The binder covers a largely helical surface of an HTH-like domain-containing protein from Rhodobacterales, where acidic and basic side chains surround a small hydrophobic patch.

Target sequence: MTADDLGRILRAEYDKAEQRQKAVAVVCFGIKYAQQLKSQSVAAVSACADIGKWAPQISLGVNLAEHVELKKP

Starting nanobody (VHH): EVQLVESGGGLVQPGGSLTLSCAASGSIFSIHVMAWYRQAPGKKRELVAEITDGRSANYMDSVKGRFTISRDNAKNSVYLQMNSLRAEDTAVYYCAAFADIEPGTLTKHWGQGTLVTVSS

Modelled complex:
Amino acid sequence: MTADDLGRILRAEYDKAEQRQKAVAVVCFGIKYAQQLKSQSVAAVSACADIGKWAPQISLGVNLAEHVELKKP
Amino acid sequence: EVQLVESGGGLVQPGGSLTLSCAASGSIFSIHVMAWYRQAPGKKRELVAEITDGRSANYMDSVKGRFTISRDNAKNSVYLQMNSLRAEDTAVYYCAAFADIEPGTLTKHWGQGTLVTVSS
Repeated sequence: MTADDLGRILRAEYDKAEQRQKAVAVVCFGIKYAQQLKSQSVAAVSACADIGKWAPQISLGVNLAEHVELKKP
Repeated sequence: EVQLVESGGGLVQPGGSLTLSCAASGSIFSIHVMAWYRQAPGKKRELVAEITDGRSANYMDSVKGRFTISRDNAKNSVYLQMNSLRAEDTAVYYCAAFADIEPGTLTKHWGQGTLVTVSS
């Protein structure tokens, strides 16, 4: 699993989200995939997704993963 | 175990058409993205087209207008309609799926490849 692979998924989640939910989607991505993101450059993942500068929001999600869980769908 | 089974490759003349198909099977929680890659001899494998579970599609520049990717989420299948084929499209085409087998565990899966040859 590479930064490019994770960036592809981030882009997919970002594109599906409603405009007012874009930042939420990025933070939730960080929470959801925190373990896999820890072995990656968050900046590289953000760059591969090509959706703008979201590295801080990804990092926030990774840090939140120790404190929160995502609701079940 | 997730398996991808490709079909539809073959020999076709320039200007011709082919449809590639790929079906995913096995224990899958969700498939986020399905894609087609290709690799010509001596070249790096390159993304040809991809499609999300919301059916948003992206294409490499050289195939835009000629190739169409589509997806049947109920069958976990992806298709590539290839029209106006050129010699430069000759390659082994690989199906890929980016899926969670469990929530929060993203995995990447590859098919075996199917050869497309565009020749007079």

Residues are numbered sequentially along each chain, not by an antibody scheme. The target's Ile9 and Tyr33 form the patch, with Asp5, Arg8, Lys16 and Lys32 supplying the charges. All structures and outcomes here are computed rather than measured. Each variant is made from, and compared with, the baseline, meaning the best design so far.

## Variant 1: position 54

The binder takes aspartate in place of Gly54, a CDR2 residue that grazes the target's Lys16. With this swap, the complex is predicted to form far less readily. No reliable binding arrangement emerges, and glycine's faint contact does not explain the loss. The starting design remains the baseline.

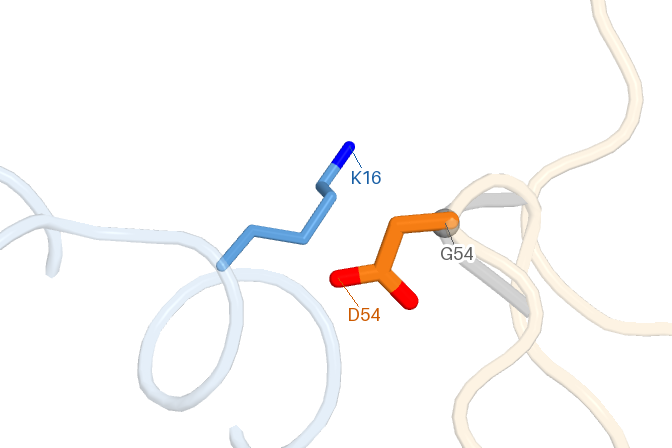
Aspartate (orange) in place of Gly54 (gray), laid onto the baseline pose beside the target's Lys16 (blue). These views use one predicted model apiece and draw its polar contacts as dashes; the text follows the consensus of the predictions, so the two can differ.

## Variant 2: positions 98 and 100

CDR3 receives tryptophan in place of Phe98 and glutamate in place of Asp100. Phe98 rests against the target's Asp5, Arg8 and Ile9, while Asp100 forms a salt bridge with its Lys32 and both touches and hydrogen-bonds to its Tyr33.

With both swaps, predicted binding is about the same as for the baseline, which stays. Tryptophan adds a hydrogen bond to Asp5, and glutamate preserves both polar links. Elsewhere, links to the target's Glu13 and Arg11 appear and one to Gln36 disappears, so gains and losses may cancel.

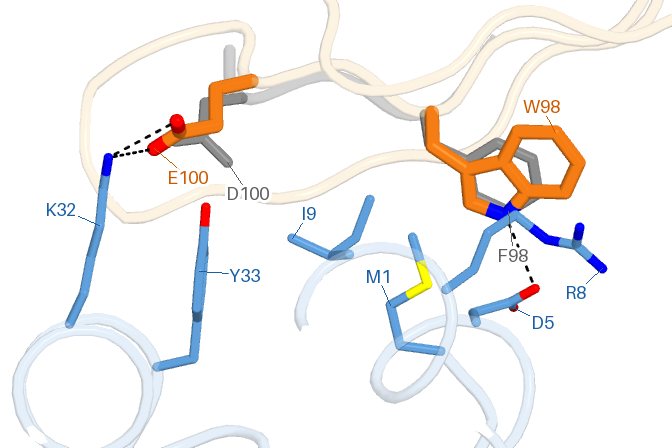
Tryptophan at 98 and glutamate at 100, with the target's Asp5, Ile9, Lys32 and Tyr33.

## Variant 3: position 52

Arginine goes in place of Thr52, a CDR2 residue lying against the target's Ala12. This form is expected to grip the target less tightly and is set aside. Its placement is uncertain, but a long, positive side chain may fit poorly so near the helix.

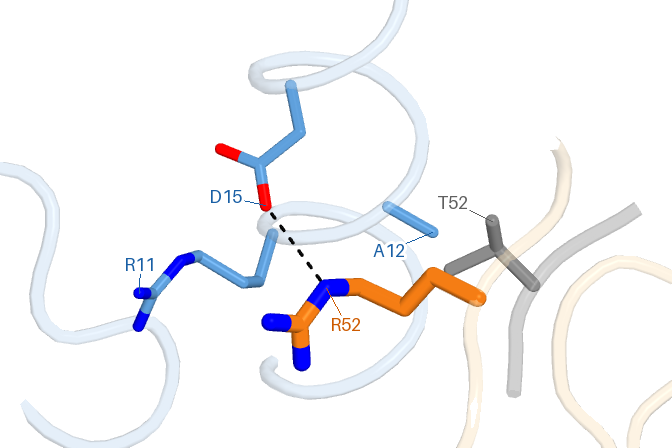
Arginine in place of Thr52, with the target's Arg11, Ala12 and Asp15.

## Variant 4: positions 98 and 100

This variant has tyrosine in place of Phe98, which covers the target's Asp5, Arg8 and Ile9, and glycine in place of Asp100, partner to its Lys32 and Tyr33. If the binder undergoes both swaps, the modelled complex forms less readily, so neither is kept. There is no dependable structure; losing the carboxylate is a plausible cause, though tyrosine may contribute.

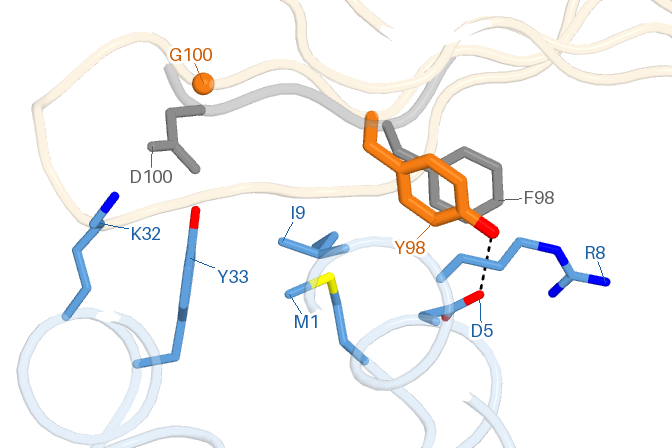
Tyrosine at 98 and glycine at 100, with the target's Asp5, Ile9, Lys32 and Tyr33.

## Variant 5: position 100

Tyrosine goes in place of Asp100, again changing the partner of the target's Lys32 and Tyr33. Computed binding is far weaker than for the baseline, and aspartate stays. The new contacts are unresolved, but a bulky neutral ring probably cannot stand in for an acid facing lysine.

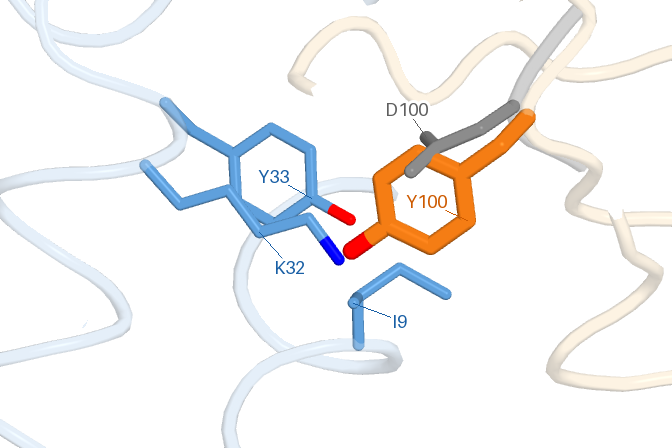
Tyrosine in place of Asp100, laid onto the baseline pose by the target's Ile9, Lys32 and Tyr33.

## Variant 6: positions 54, 98 and 106

The swaps are arginine in place of Gly54, leucine in place of Phe98 and tyrosine in place of Leu106. Gly54 brushes the target's Lys16, and Phe98 covers its Asp5, Arg8 and Ile9. Leu106, in CDR3, nestles against the target's Met1, Ile9 and Tyr33, with a backbone hydrogen bond to Gln36.

This form is predicted to grip far less tightly and is dropped. Without a trustworthy structure, no single swap can be blamed.

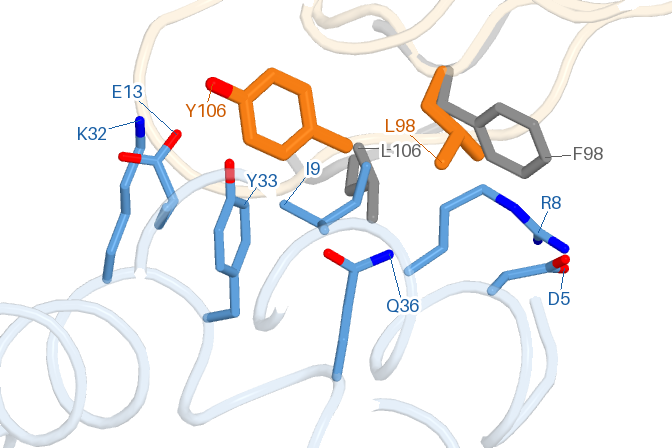
Tyrosine at 106 and leucine at 98, laid onto the baseline pose near the target's Asp5, Ile9 and Tyr33.

## Variant 7: position 53

CDR2 receives leucine in place of Asp53, which forms a salt bridge with the target's Lys16. After this swap, the complex is expected to form far less readily, so aspartate remains. No clear arrangement emerges, but leucine cannot pair with a charge, which suggests the bridge matters.

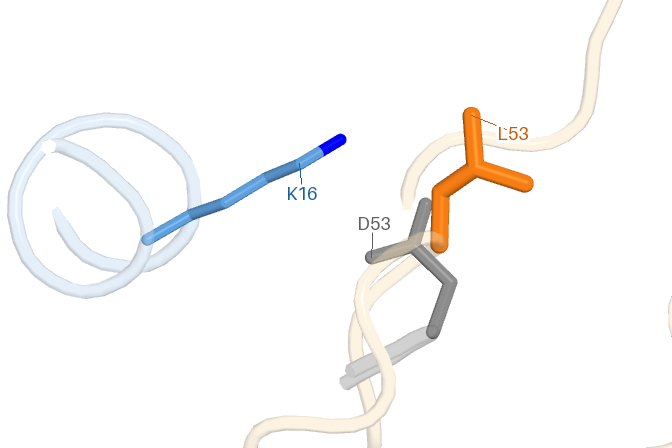
Leucine in place of Asp53, with the target's Lys16.

## Variant 8: positions 32, 33 and 100

CDR1 takes valine in place of His32 and glutamate in place of Val33, while CDR3 takes valine in place of Asp100. His32 touches the target's Ile9, Val33 its Arg8 and Asp100 its Lys32; both His32 and Asp100 hydrogen-bond to its Tyr33.

With these swaps, predicted binding is far weaker, and the baseline stands. The binder cannot be placed reliably. Removing both hydrogen-bond partners of that tyrosine may be costly, though the effects are inseparable.

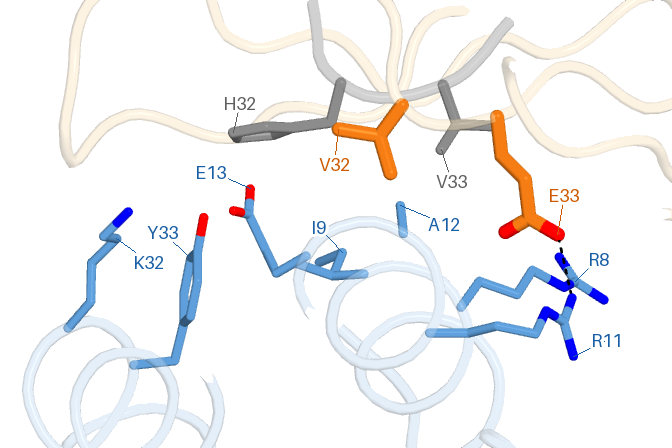
Valine at 32 and glutamate at 33, with the target's Arg8, Ile9 and Tyr33.

## Variant 9: positions 98 and 104

CDR3 gets histidine in place of Phe98, which lies on the target's Asp5, Arg8 and Ile9, and tyrosine in place of Gly104, which skims its Lys32, Tyr33 and Gln36. This form is modelled to grip about as tightly, leaving the baseline unchanged.

Histidine hydrogen-bonds to Asp5, and tyrosine leans on the target's Lys32 and Leu70. However, the binder's framework Tyr37 loses its hydrogen bond to Arg8, and Asp100 loses its salt bridge and packing, perhaps offsetting the gains.

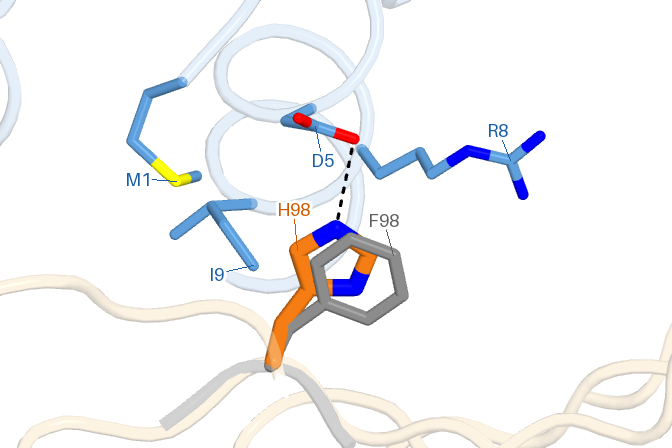
Histidine in place of Phe98, with the target's Met1, Asp5, Arg8 and Ile9.

## Variant 10: positions 33, 98 and 102

The binder takes isoleucine in place of Val33, leucine in place of Phe98 and threonine in place of Glu102. Val33 touches the target's Arg8, Phe98 its Asp5, Arg8 and Ile9, and Glu102 in CDR3 has no lasting contact. With all three swaps, the complex is predicted to form more readily, making this the baseline.

Isoleucine reaches Ile9 as well as Arg8, leucine retains Asp5 and Ile9, and threonine has no steady partner. The two aliphatic side chains may fit better around Ile9, but no swap earns the credit alone.

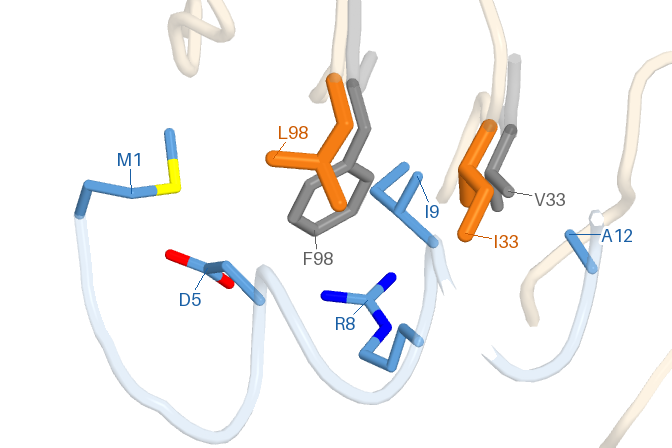
Leucine at 98 and isoleucine at 33, with the target's Asp5, Arg8 and Ile9.

## Variant 11: position 100

Glycine goes in place of Asp100, which still engages the target's Lys32 and Tyr33. With this lone swap, computed binding is far weaker than for the baseline, so it is discarded. No convincing complex appears, likely because glycine offers neither the charge nor the side-chain hydrogen bond, and may also loosen the loop.

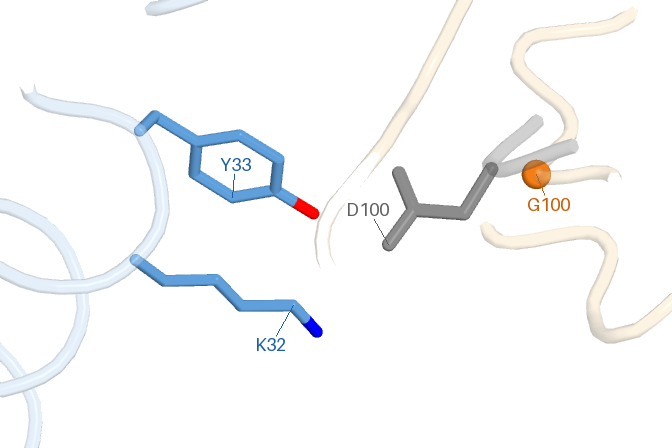
Glycine in place of Asp100, laid onto the baseline pose beside the target's Lys32 and Tyr33.

## Variant 12: position 104

The only swap is tyrosine in place of Gly104, which lightly brushes the target's Lys32, Tyr33 and Gln36. This form is expected to grip more tightly and becomes the baseline.

The ring settles against the target's Lys32, Leu70 and Pro73, and the tyrosine hydrogen-bonds to the Leu70 backbone. The binder's Pro103 also meets Pro73. Extending the interface onto the target's C-terminal loop probably explains the gain.

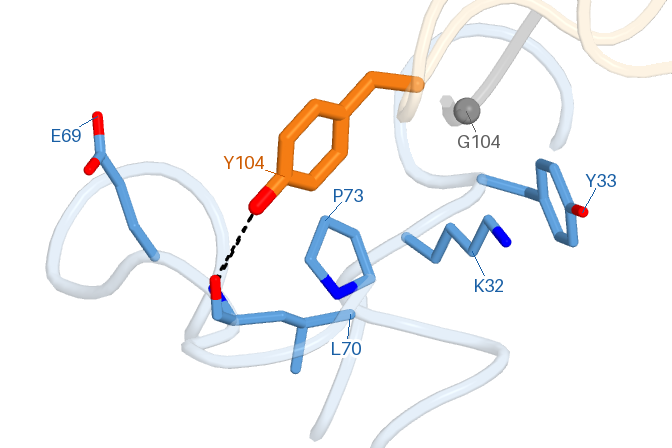
Tyrosine in place of Gly104, with the target's Lys32, Leu70 and Pro73.

## Variant 13: positions 98 and 104

Phenylalanine returns in place of Leu98, now touching the target's Met1, Asp5 and Ile9, and glycine in place of Tyr104, which meets its Lys32, Leu70 and Pro73. If the binder undergoes both swaps, the modelled complex forms far less readily, so the baseline holds.

Phenylalanine regains the target's Arg8, but the contacts with Leu70 and Pro73 vanish. That loss likely matters, given variant 12, although phenylalanine may share responsibility.

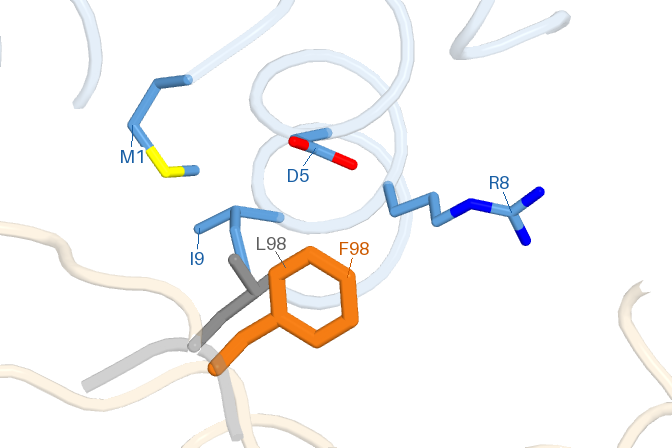
Phenylalanine in place of Leu98, with the target's Met1, Asp5, Arg8 and Ile9.

## Variant 14: position 106

Tyrosine goes in place of Leu106, which in this baseline sits against the target's Met1 and Tyr33. With tyrosine there, predicted binding is far weaker, and leucine stays. The contacts are uncertain, but the larger, more polar ring may not fit this hydrophobic niche.

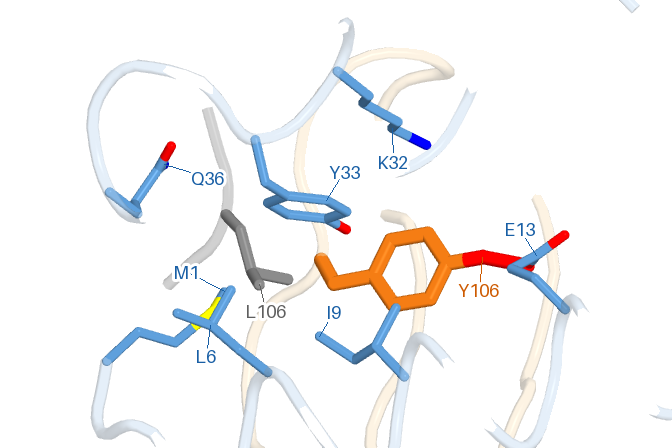
Tyrosine in place of Leu106, with the target's Met1, Leu6, Ile9 and Tyr33.

## Variant 15: position 54

The binder again takes aspartate in place of Gly54, which now has no consistent target contact. This form is predicted to grip more tightly and is carried forward.

Aspartate lies against the target's Lys16, where opposite charges may help even without a salt bridge. The same swap fared far worse in variant 1, so its effect apparently depends on the rest of the binder, in a way the contacts do not explain.

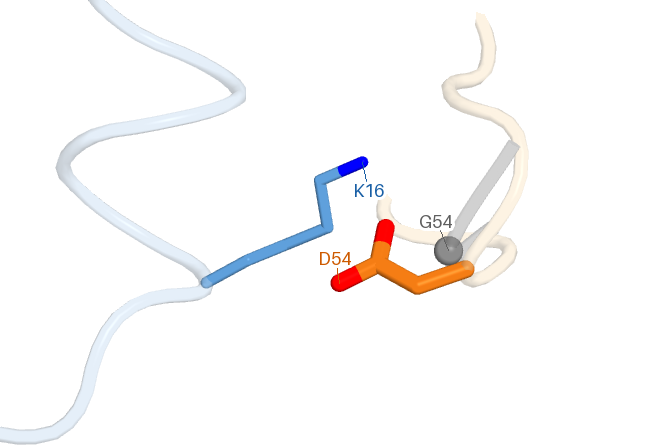
Aspartate in place of Gly54, with the target's Lys16.

## Variant 16: positions 30 and 56

CDR1 receives lysine in place of Ser30, and CDR2 arginine in place of Ser56; neither serine steadily touches the target. After both swaps, the complex is expected to form more readily, and both join the baseline.

Arginine rests on the target's Asp15, a plausible attraction, whereas lysine brings a like charge near its Lys16. Arginine seems the likelier contributor, but neither is tested alone.

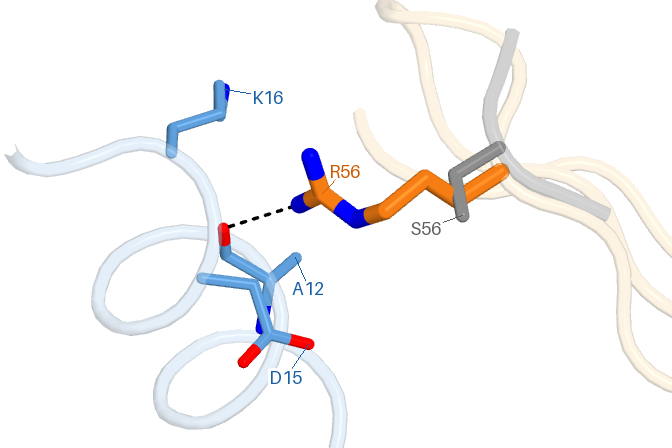
Arginine in place of Ser56, with the target's Ala12, Asp15 and Lys16.

## Variant 17: positions 29, 106 and 108

The swaps are histidine in place of Phe29, isoleucine in place of Leu106 and asparagine in place of Lys108. Phe29 in CDR1 grazes the target's Pro73, and Leu106 contacts its Met1, Leu6, Ile9, Tyr33 and Gln36. Lys108 in CDR3 forms a salt bridge with the target's Asp5, near Arg8.

With these swaps, computed binding is far weaker than for the baseline, and none is kept. No reliable structure results; a lost bridge or altered hydrophobic fit could each contribute.

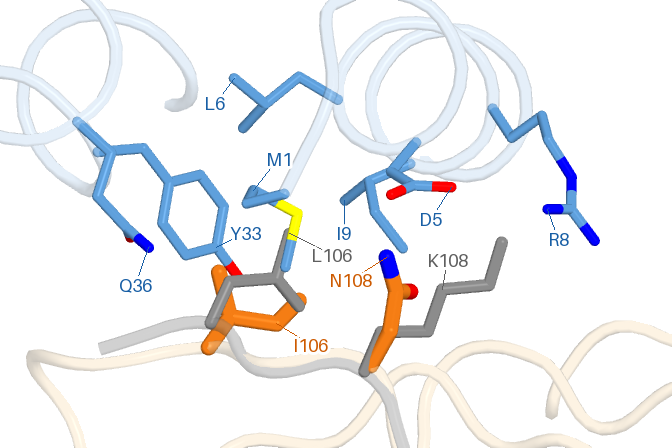
Isoleucine at 106 and asparagine at 108, laid onto the baseline pose near the target's Asp5, Ile9 and Tyr33.

## The resulting design

Variant 16 is the best overall, with far better predicted binding than the start. It carries Lys30, Ile33, Asp54, Arg56, Leu98, Thr102 and Tyr104.

Final sequence: EVQLVESGGGLVQPGGSLTLSCAASGSIFKIHIMAWYRQAPGKKRELVAEITDDRRANYMDSVKGRFTISRDNAKNSVYLQMNSLRAEDTAVYYCAALADITPYTLTKHWGQGTLVTVSS

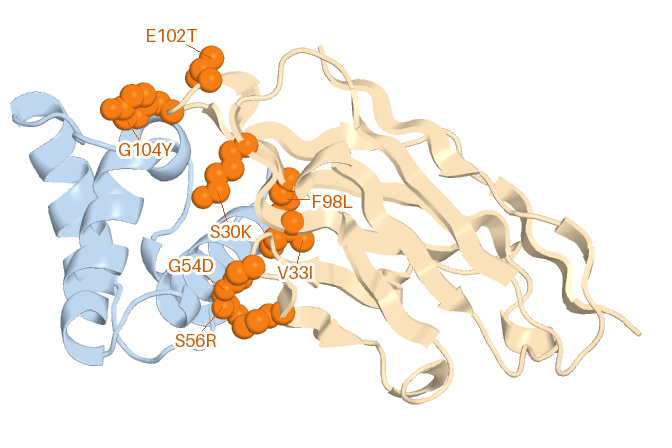
The final complex, with the target pale blue, the binder pale orange and side chains that differ from the start as orange spheres.

The predictions favor aliphatic side chains around the target's Ile9, supplied by the binder's Ile33, Leu98 and Leu106, with Tyr104 extending toward the target's C-terminal loop. Around that core they favor complementary charges: an acid at binder position 100 for the target's Lys32 and Tyr33, aspartates at 53 and 54 for Lys16, and possibly arginine at 56 for Asp15. The design also retains the binder's His32 against the target's Tyr33, Tyr37 and Glu50 against Arg8, and Lys108 against Asp5, though none is tested alone.

The predictions disfavor neutral replacements at binder positions 53 and 100, arginine at 52 and tyrosine at 106. They favor aspartate at 54 only once the changes in CDR1 and CDR3 are in place.